Target, an ABM domain-containing protein from Rhodobacterales: MIIRIFQVTVHEGKEDEFRDFFLDTALPLMKRQDGLVSITPGLPRPESPQDFTMVMVWTDLGALRAFAGEDWRHAHIHADEANLVKARRLSHYELAESAS

Starting design, a 93-residue minibinder: NEEEEEDEGTEAAKRRRLRRLRRIIRRAKRLRRVAKRRLRRARGKKAKKYRKAARALVWFVVFLKDHEEKGVGRKLLKSIPEVYRKLYRAIQN

The site on the target combines a hydrophobic surface, including Phe18, Phe21, Leu29, Phe67 and Leu84, with charged residues such as Glu17, Arg32 and Asp80 and a loop around Asp71. The binder meets it mainly through its second and third helices and the loop joining them. Every structure and binding effect described here comes from computation, with nothing measured.

## Round 1: positions 70 and 72

What happens to predicted binding if we change the binder's Lys70 to Pro and Val72 to Ile? It improves, and both mutations are carried forward.

In the binder's loop, Pro70 still rests against the target's Asp71 and His76. It gives up lysine's backbone hydrogen bond to Asp71, but also removes a positive charge near the target's Arg4. Ile72 only grazes the target, as valine did. Less repulsion or a stiffer loop may explain the gain.

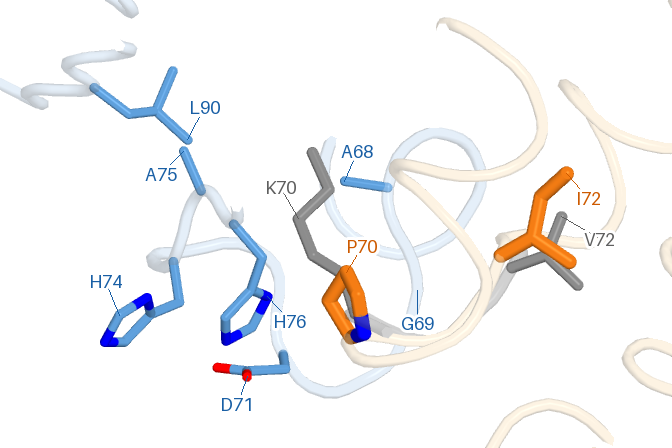
Lys70 to Pro and Val72 to Ile near the target's Gly69, Asp71 and His76, with old side chains gray, new ones orange and target residues blue. Throughout, dashed lines are the polar contacts of just the one model drawn; a bond that most other predictions lack is treated as absent in the text.

## Round 2: positions 69 and 79

Judge the variant with Glu69 to Lys and Ser79 to Asp: does predicted binding drop? No, it climbs, making this the best design so far.

Loop residue Lys69 trades packing on the target's His76 for hydrogen bonds to the backbone of Ala68 and Asp71. On the third helix, Asp79 keeps serine's hydrogen bond to the target's Gln33 and adds a salt bridge with Arg32. Either mutation could be responsible.

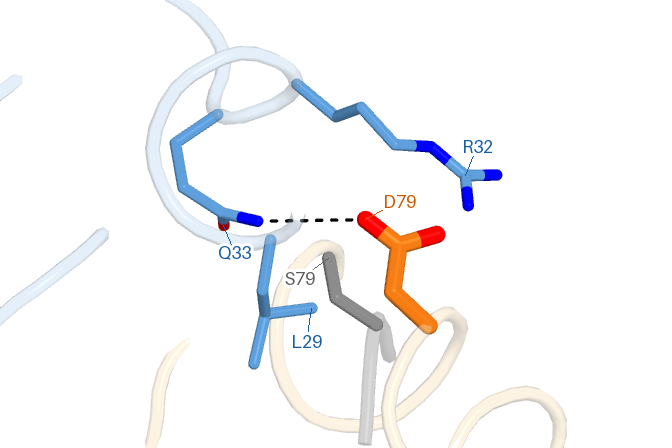
Ser79 to Asp beside the target's Leu29, Arg32 and Gln33.

## Round 3: position 56

If we changed Ala56 to Met, would you expect a stronger or weaker binder? Neither; the prediction is comparable, so alanine stays.

From the second helix, alanine just brushes the target's Phe21, while methionine lies against both Phe21 and Asp20. The binder's Lys69 loses its hydrogen bond to Ala68, however, and the extra packing brings no net benefit.

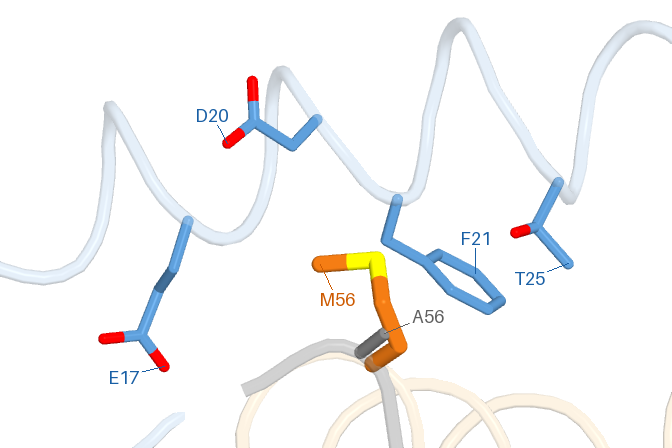
Ala56 to Met beside the target's Asp20 and Phe21.

## Round 4: positions 55 and 79

What happens to modelled binding with Arg55 to Tyr and Asp79 to Glu? It gets weaker, and neither is kept.

On the second helix, Tyr55 touches the target's Glu17 but cannot replace arginine's salt bridge. Glu79 still pairs with the target's Arg32, yet loses the hydrogen bond to Gln33, and the binder's Glu82 lets go of Arg32. Any of these losses could contribute.

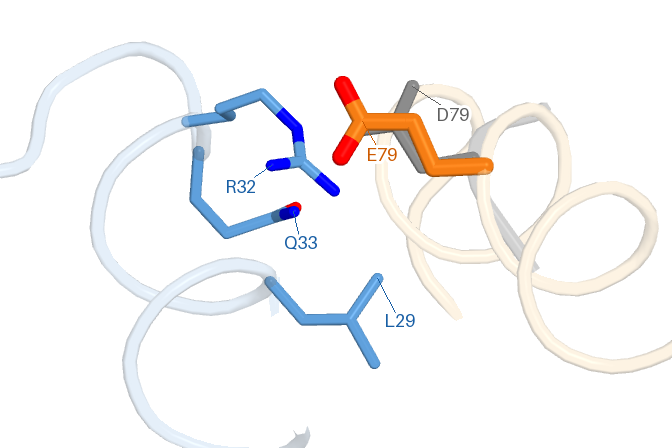
Asp79 to Glu beside the target's Arg32 and Gln33.

## Round 5: positions 75 and 83

Consider Lys75 to Leu with Val83 to Thr, both on the third helix: does predicted binding drop? Yes, it drops, and the pair is set aside.

Leu75 escapes lysine's repulsion with the target's Arg32, but leaves Gln33 and Asp34 for Ala66. The binder's Leu76 also loses contact with Leu29 and Gln33. Thr83, like valine, skims the target's Thr25 and Leu29. A looser hold around Gln33 may be the cost.

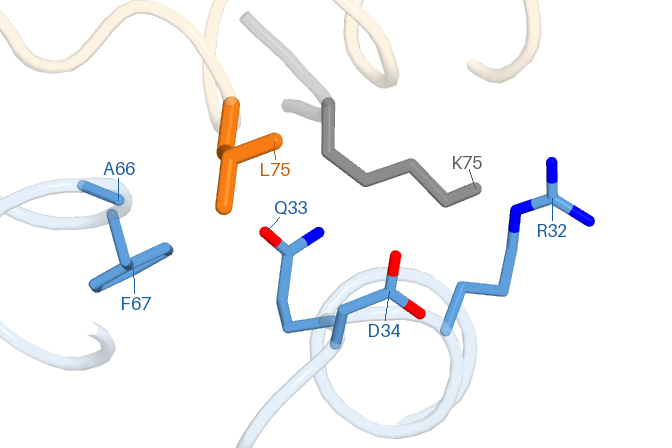
Lys75 to Leu among the target's Gln33, Asp34 and Ala66.

## Round 6: positions 7 and 62

With Asp7 to Glu and Val62 to Ile, would you expect a stronger or weaker binder? Weaker, by prediction, so both are dropped.

Loop position 7 has no lasting target contact either way. On the second helix, Ile62 adds the target's Leu84 to valine's contact with Glu81, while the binder's Trp59 loses touch with the target's Lys14. The extra bulk may disturb that neighboring packing.

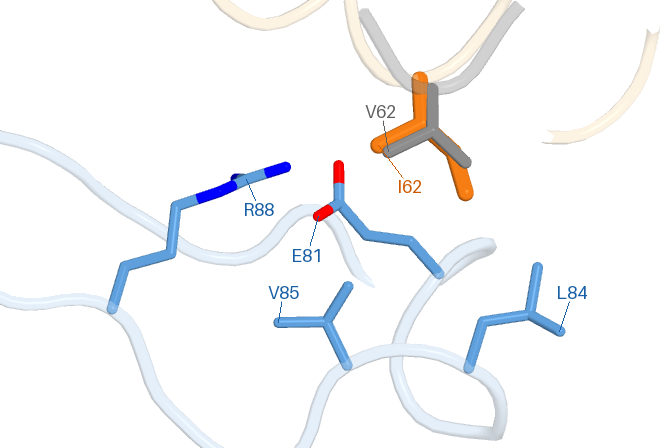
Val62 to Ile beside the target's Glu81 and Leu84.

## Round 7: positions 6 and 79

What happens if we go with Glu6 to Gln and Asp79 to Asn? Predicted binding weakens, and we keep neither.

Neither residue at loop position 6 engages the target steadily. Asn79 resembles aspartate in shape but is uncharged, and it rests on the target's Leu29 without the bonds to Arg32 and Gln33. That is the likelier cause, though the binder's Arg55 also loses its salt bridge.

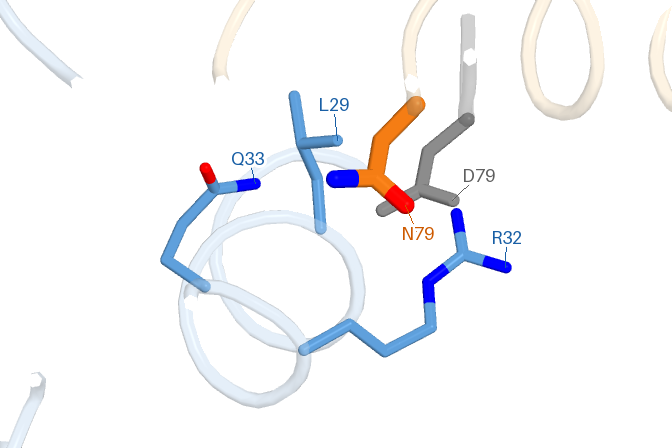
Asp79 to Asn beside the target's Leu29, Arg32 and Gln33.

## Round 8: positions 7 and 67

Judge Asp7 to Met together with His67 to Phe: does computed binding drop? No, it holds steady, and the best design so far is unchanged.

Met7 finds no stable partner. On the binder's second helix, the new phenylalanine leans on the target's Phe67 just as histidine did, which suggests that either ring serves.

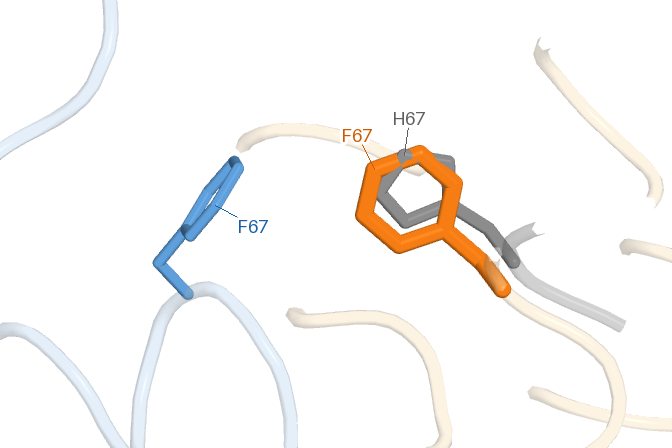
The binder's His67 to Phe beside the target's Phe67.

## Round 9: position 76

If we changed Leu76 to Phe, would you expect a stronger or weaker binder? Stronger in the prediction, and this becomes the best design so far.

From the third helix, leucine touches the target's Leu29, Gln33 and Phe67, whereas phenylalanine keeps only Phe67. In the binder's loop, Lys69 gains a salt bridge with the target's Asp71, and Gly71 a backbone hydrogen bond with Glu70. This lone mutation earns the credit, perhaps through aromatic packing and a better seated loop.

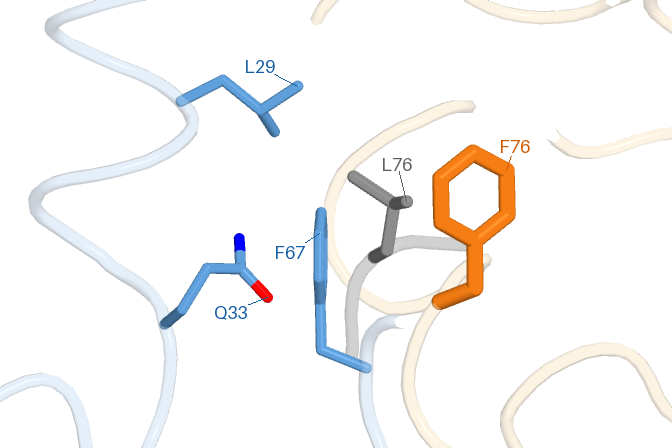
Leu76 to Phe beside the target's Leu29, Gln33 and Phe67.

## Round 10: positions 63 and 82

What happens to predicted binding with Phe63 to Gln and Glu82 to Arg? It gets far weaker, and both are discarded.

The variant cannot be placed reliably on the target, so only the old contacts guide us. Phe63, on the second helix, covers the target's Phe21 and Leu29; Glu82, on the third, pairs with Arg32. A polar amide on a hydrophobic surface and a reversed charge are both plausible causes.

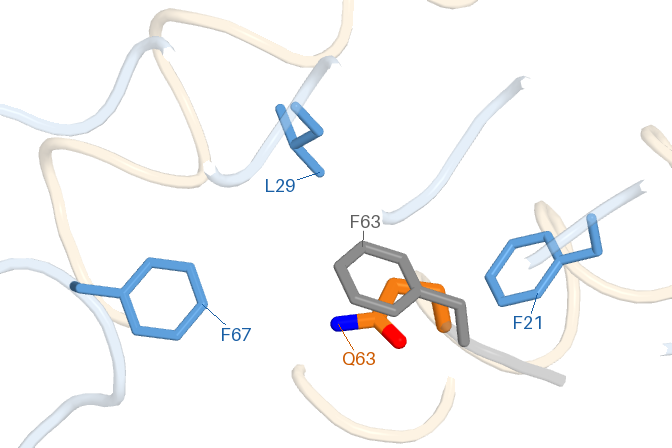
Phe63 to Gln near the target's Phe21, Leu29 and Phe67.

## Round 11: positions 62 and 79

Take Val62 to Leu with Asp79 to Ser: does predicted binding drop? Yes, it drops, so valine and aspartate remain.

Leu62 touches the target's Glu81, as valine did. Ser79 keeps the hydrogen bond to Gln33 but gives up the Arg32 salt bridge and the packing on Leu29 and Arg32. The binder's Lys69 loses its salt bridge too. The missing charge at 79 probably contributes.

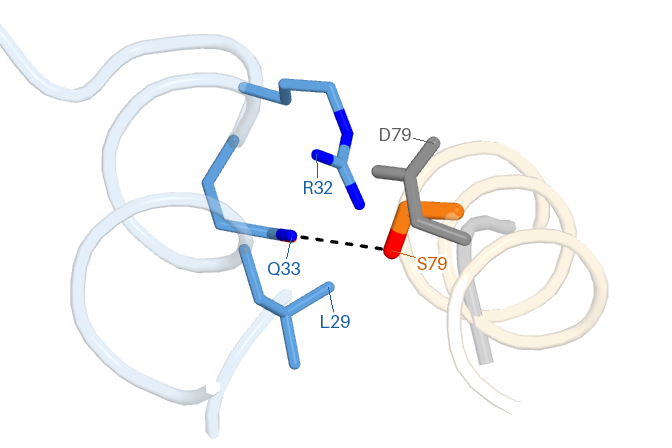
Asp79 to Ser beside the target's Leu29, Arg32 and Gln33.

## Round 12: positions 56 and 74

Would Ala56 to Val plus Arg74 to Met give a stronger or weaker binder? A much weaker one is predicted, and neither goes forward.

Val56 makes only glancing contact with the target's Phe21 and Thr25. In the loop, Arg74 holds the target's Ala66 through packing and a backbone hydrogen bond, while Met74 has no steady contact. The binder's Lys69 and Lys75 also lose their salt bridges. Either mutation might unsettle the fit.

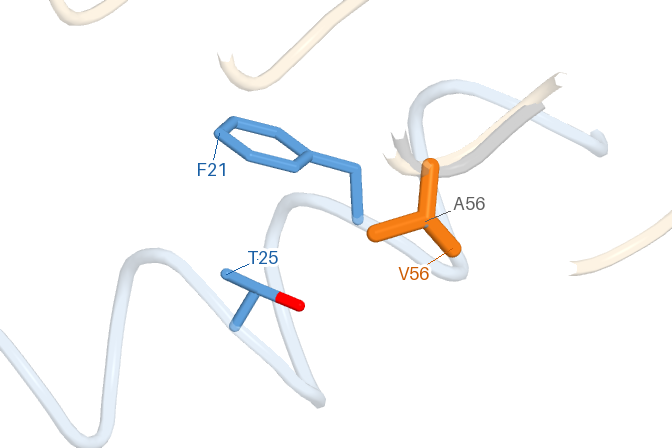
Ala56 to Val beside the target's Phe21 and Thr25.

## Round 13: positions 59 and 80

What happens if we choose Trp59 to Val and Ile80 to Lys? Predicted binding falls sharply, and both are rejected.

No dependable bound arrangement emerges. From the second helix, Trp59 spreads across the target's Val10, Lys14, Phe18, Phe21, Leu84 and Val85 and hydrogen bonds to Glu17. Valine is too small to do the same. Lys80 puts a charge where the third helix meets the target's Leu29. Either change could be enough.

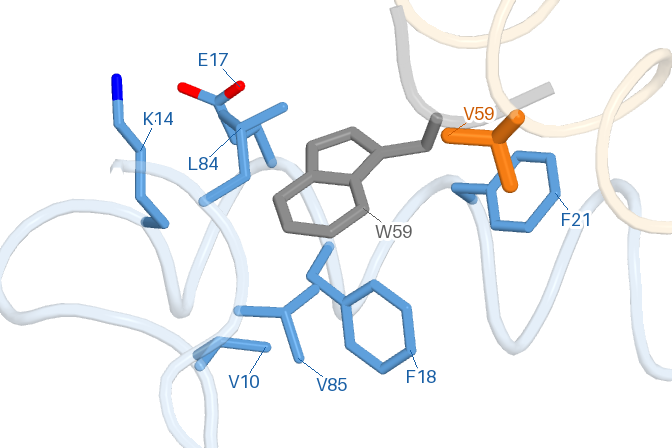
Trp59 to Val, laid onto the earlier design's pose, among the target's Glu17, Phe18, Phe21 and Leu84.

## Round 14: positions 65 and 79

Judge Lys65 to Tyr with Asp79 to Glu: does modelled binding drop? Yes, steeply, so the pair is left behind.

On the second helix, Tyr65 packs on the target's His78 and Asp80, but swaps lysine's salt bridge with Asp80 for a hydrogen bond and loses the backbone bond to His78. Glu79 again reaches Arg32 and misses Gln33. The binder's Arg74 also releases the target's Ala66, so the damage may be shared.

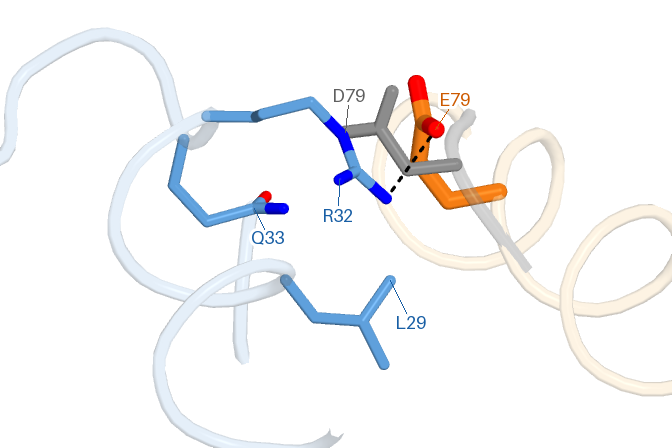
Asp79 to Glu near the target's Leu29, Arg32 and Gln33.

## Round 15: position 56

If we changed Ala56 to Trp, would you expect a stronger or weaker binder? Far weaker, the prediction says, and alanine is retained.

Tryptophan packs on the target's Phe21, but the binder's Lys65 loses its backbone bond to His78 and Lys69 its salt bridge with Asp71. Since flexible methionine was tolerated, the large, rigid ring may be nudging the binder out of place.

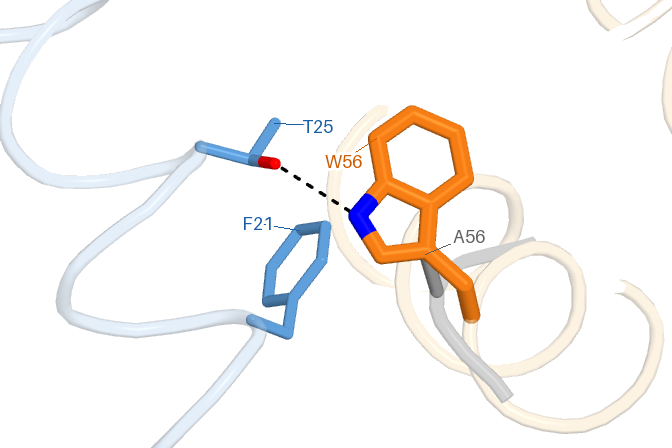
Ala56 to Trp beside the target's Phe21 and Thr25.

## Round 16: positions 55 and 79

What happens to predicted binding with Arg55 to Phe and Asp79 to Tyr? It gets much weaker, and neither is adopted.

Phe55 reaches the target's Phe18, Phe21 and Leu84 but forfeits the Glu17 salt bridge. Tyr79 lies against Leu29 and Arg32 without aspartate's polar bonds. The binder shifts, and its Trp59 leaves the target's Val10 and Lys14. The added packing apparently cannot offset these losses.

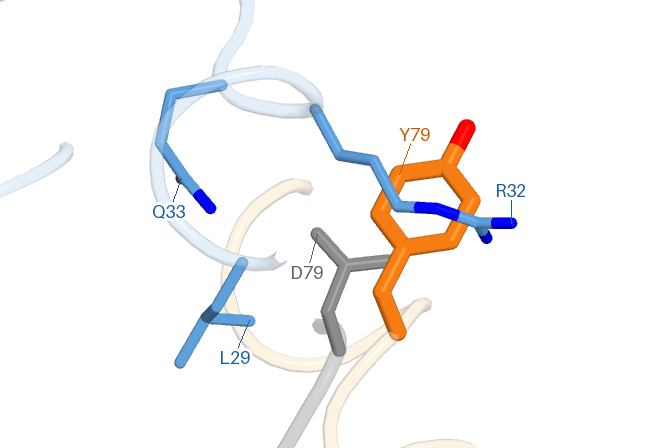
Asp79 to Tyr beside the target's Leu29, Arg32 and Gln33.

## What the target wants

The best design overall comes from round 9 and carries Glu69 to Lys, Lys70 to Pro, Val72 to Ile, Leu76 to Phe and Ser79 to Asp. It is predicted to bind far better than the start, with a confidently modelled interface.

Final design: NEEEEEDEGTEAAKRRRLRRLRRIIRRAKRLRRVAKRRLRRARGKKAKKYRKAARALVWFVVFLKDHEKPGIGRKFLKDIPEVYRKLYRAIQN

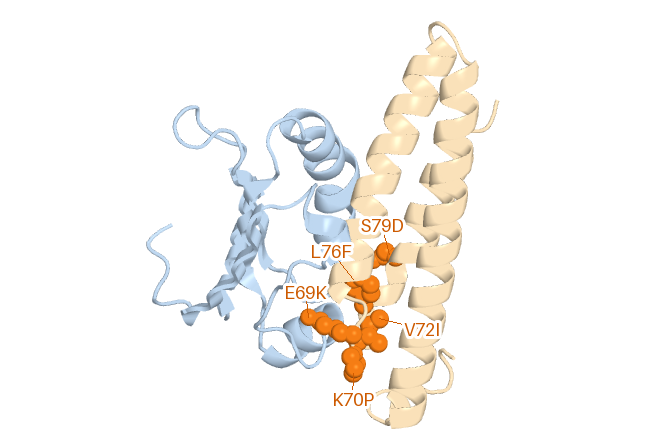
The final complex, with the target pale blue, the binder pale orange and side chains that differ from the start as orange spheres.

The predictions favor a hydrophobic core on the binder: Trp59 across the target's Phe18, Phe21 and Leu84, Phe63 on Phe21 and Leu29, Ile80 on Leu29, and Phe76 on Phe67. Of these, only Phe76 is tested alone.

Around that core they favor complementary charges. The binder's Arg55, Lys65 and Lys69 meet the target's Glu17, Asp80 and Asp71, while its Asp79 and Glu82 meet Arg32. Position 79 seems to need a short acid, since only aspartate bonds with both Arg32 and Gln33, although every alternative comes with a second mutation. In the loop, the favored design pairs Pro70 with Ile72 and keeps Arg74 against the target's Ala66.

The predictions argue against tryptophan at 56 and, less directly, against enlarging Val62, making the core smaller or polar, and trading salt bridges for aromatic bulk. Extra contact appears worthwhile only when the rest of the interface stays seated.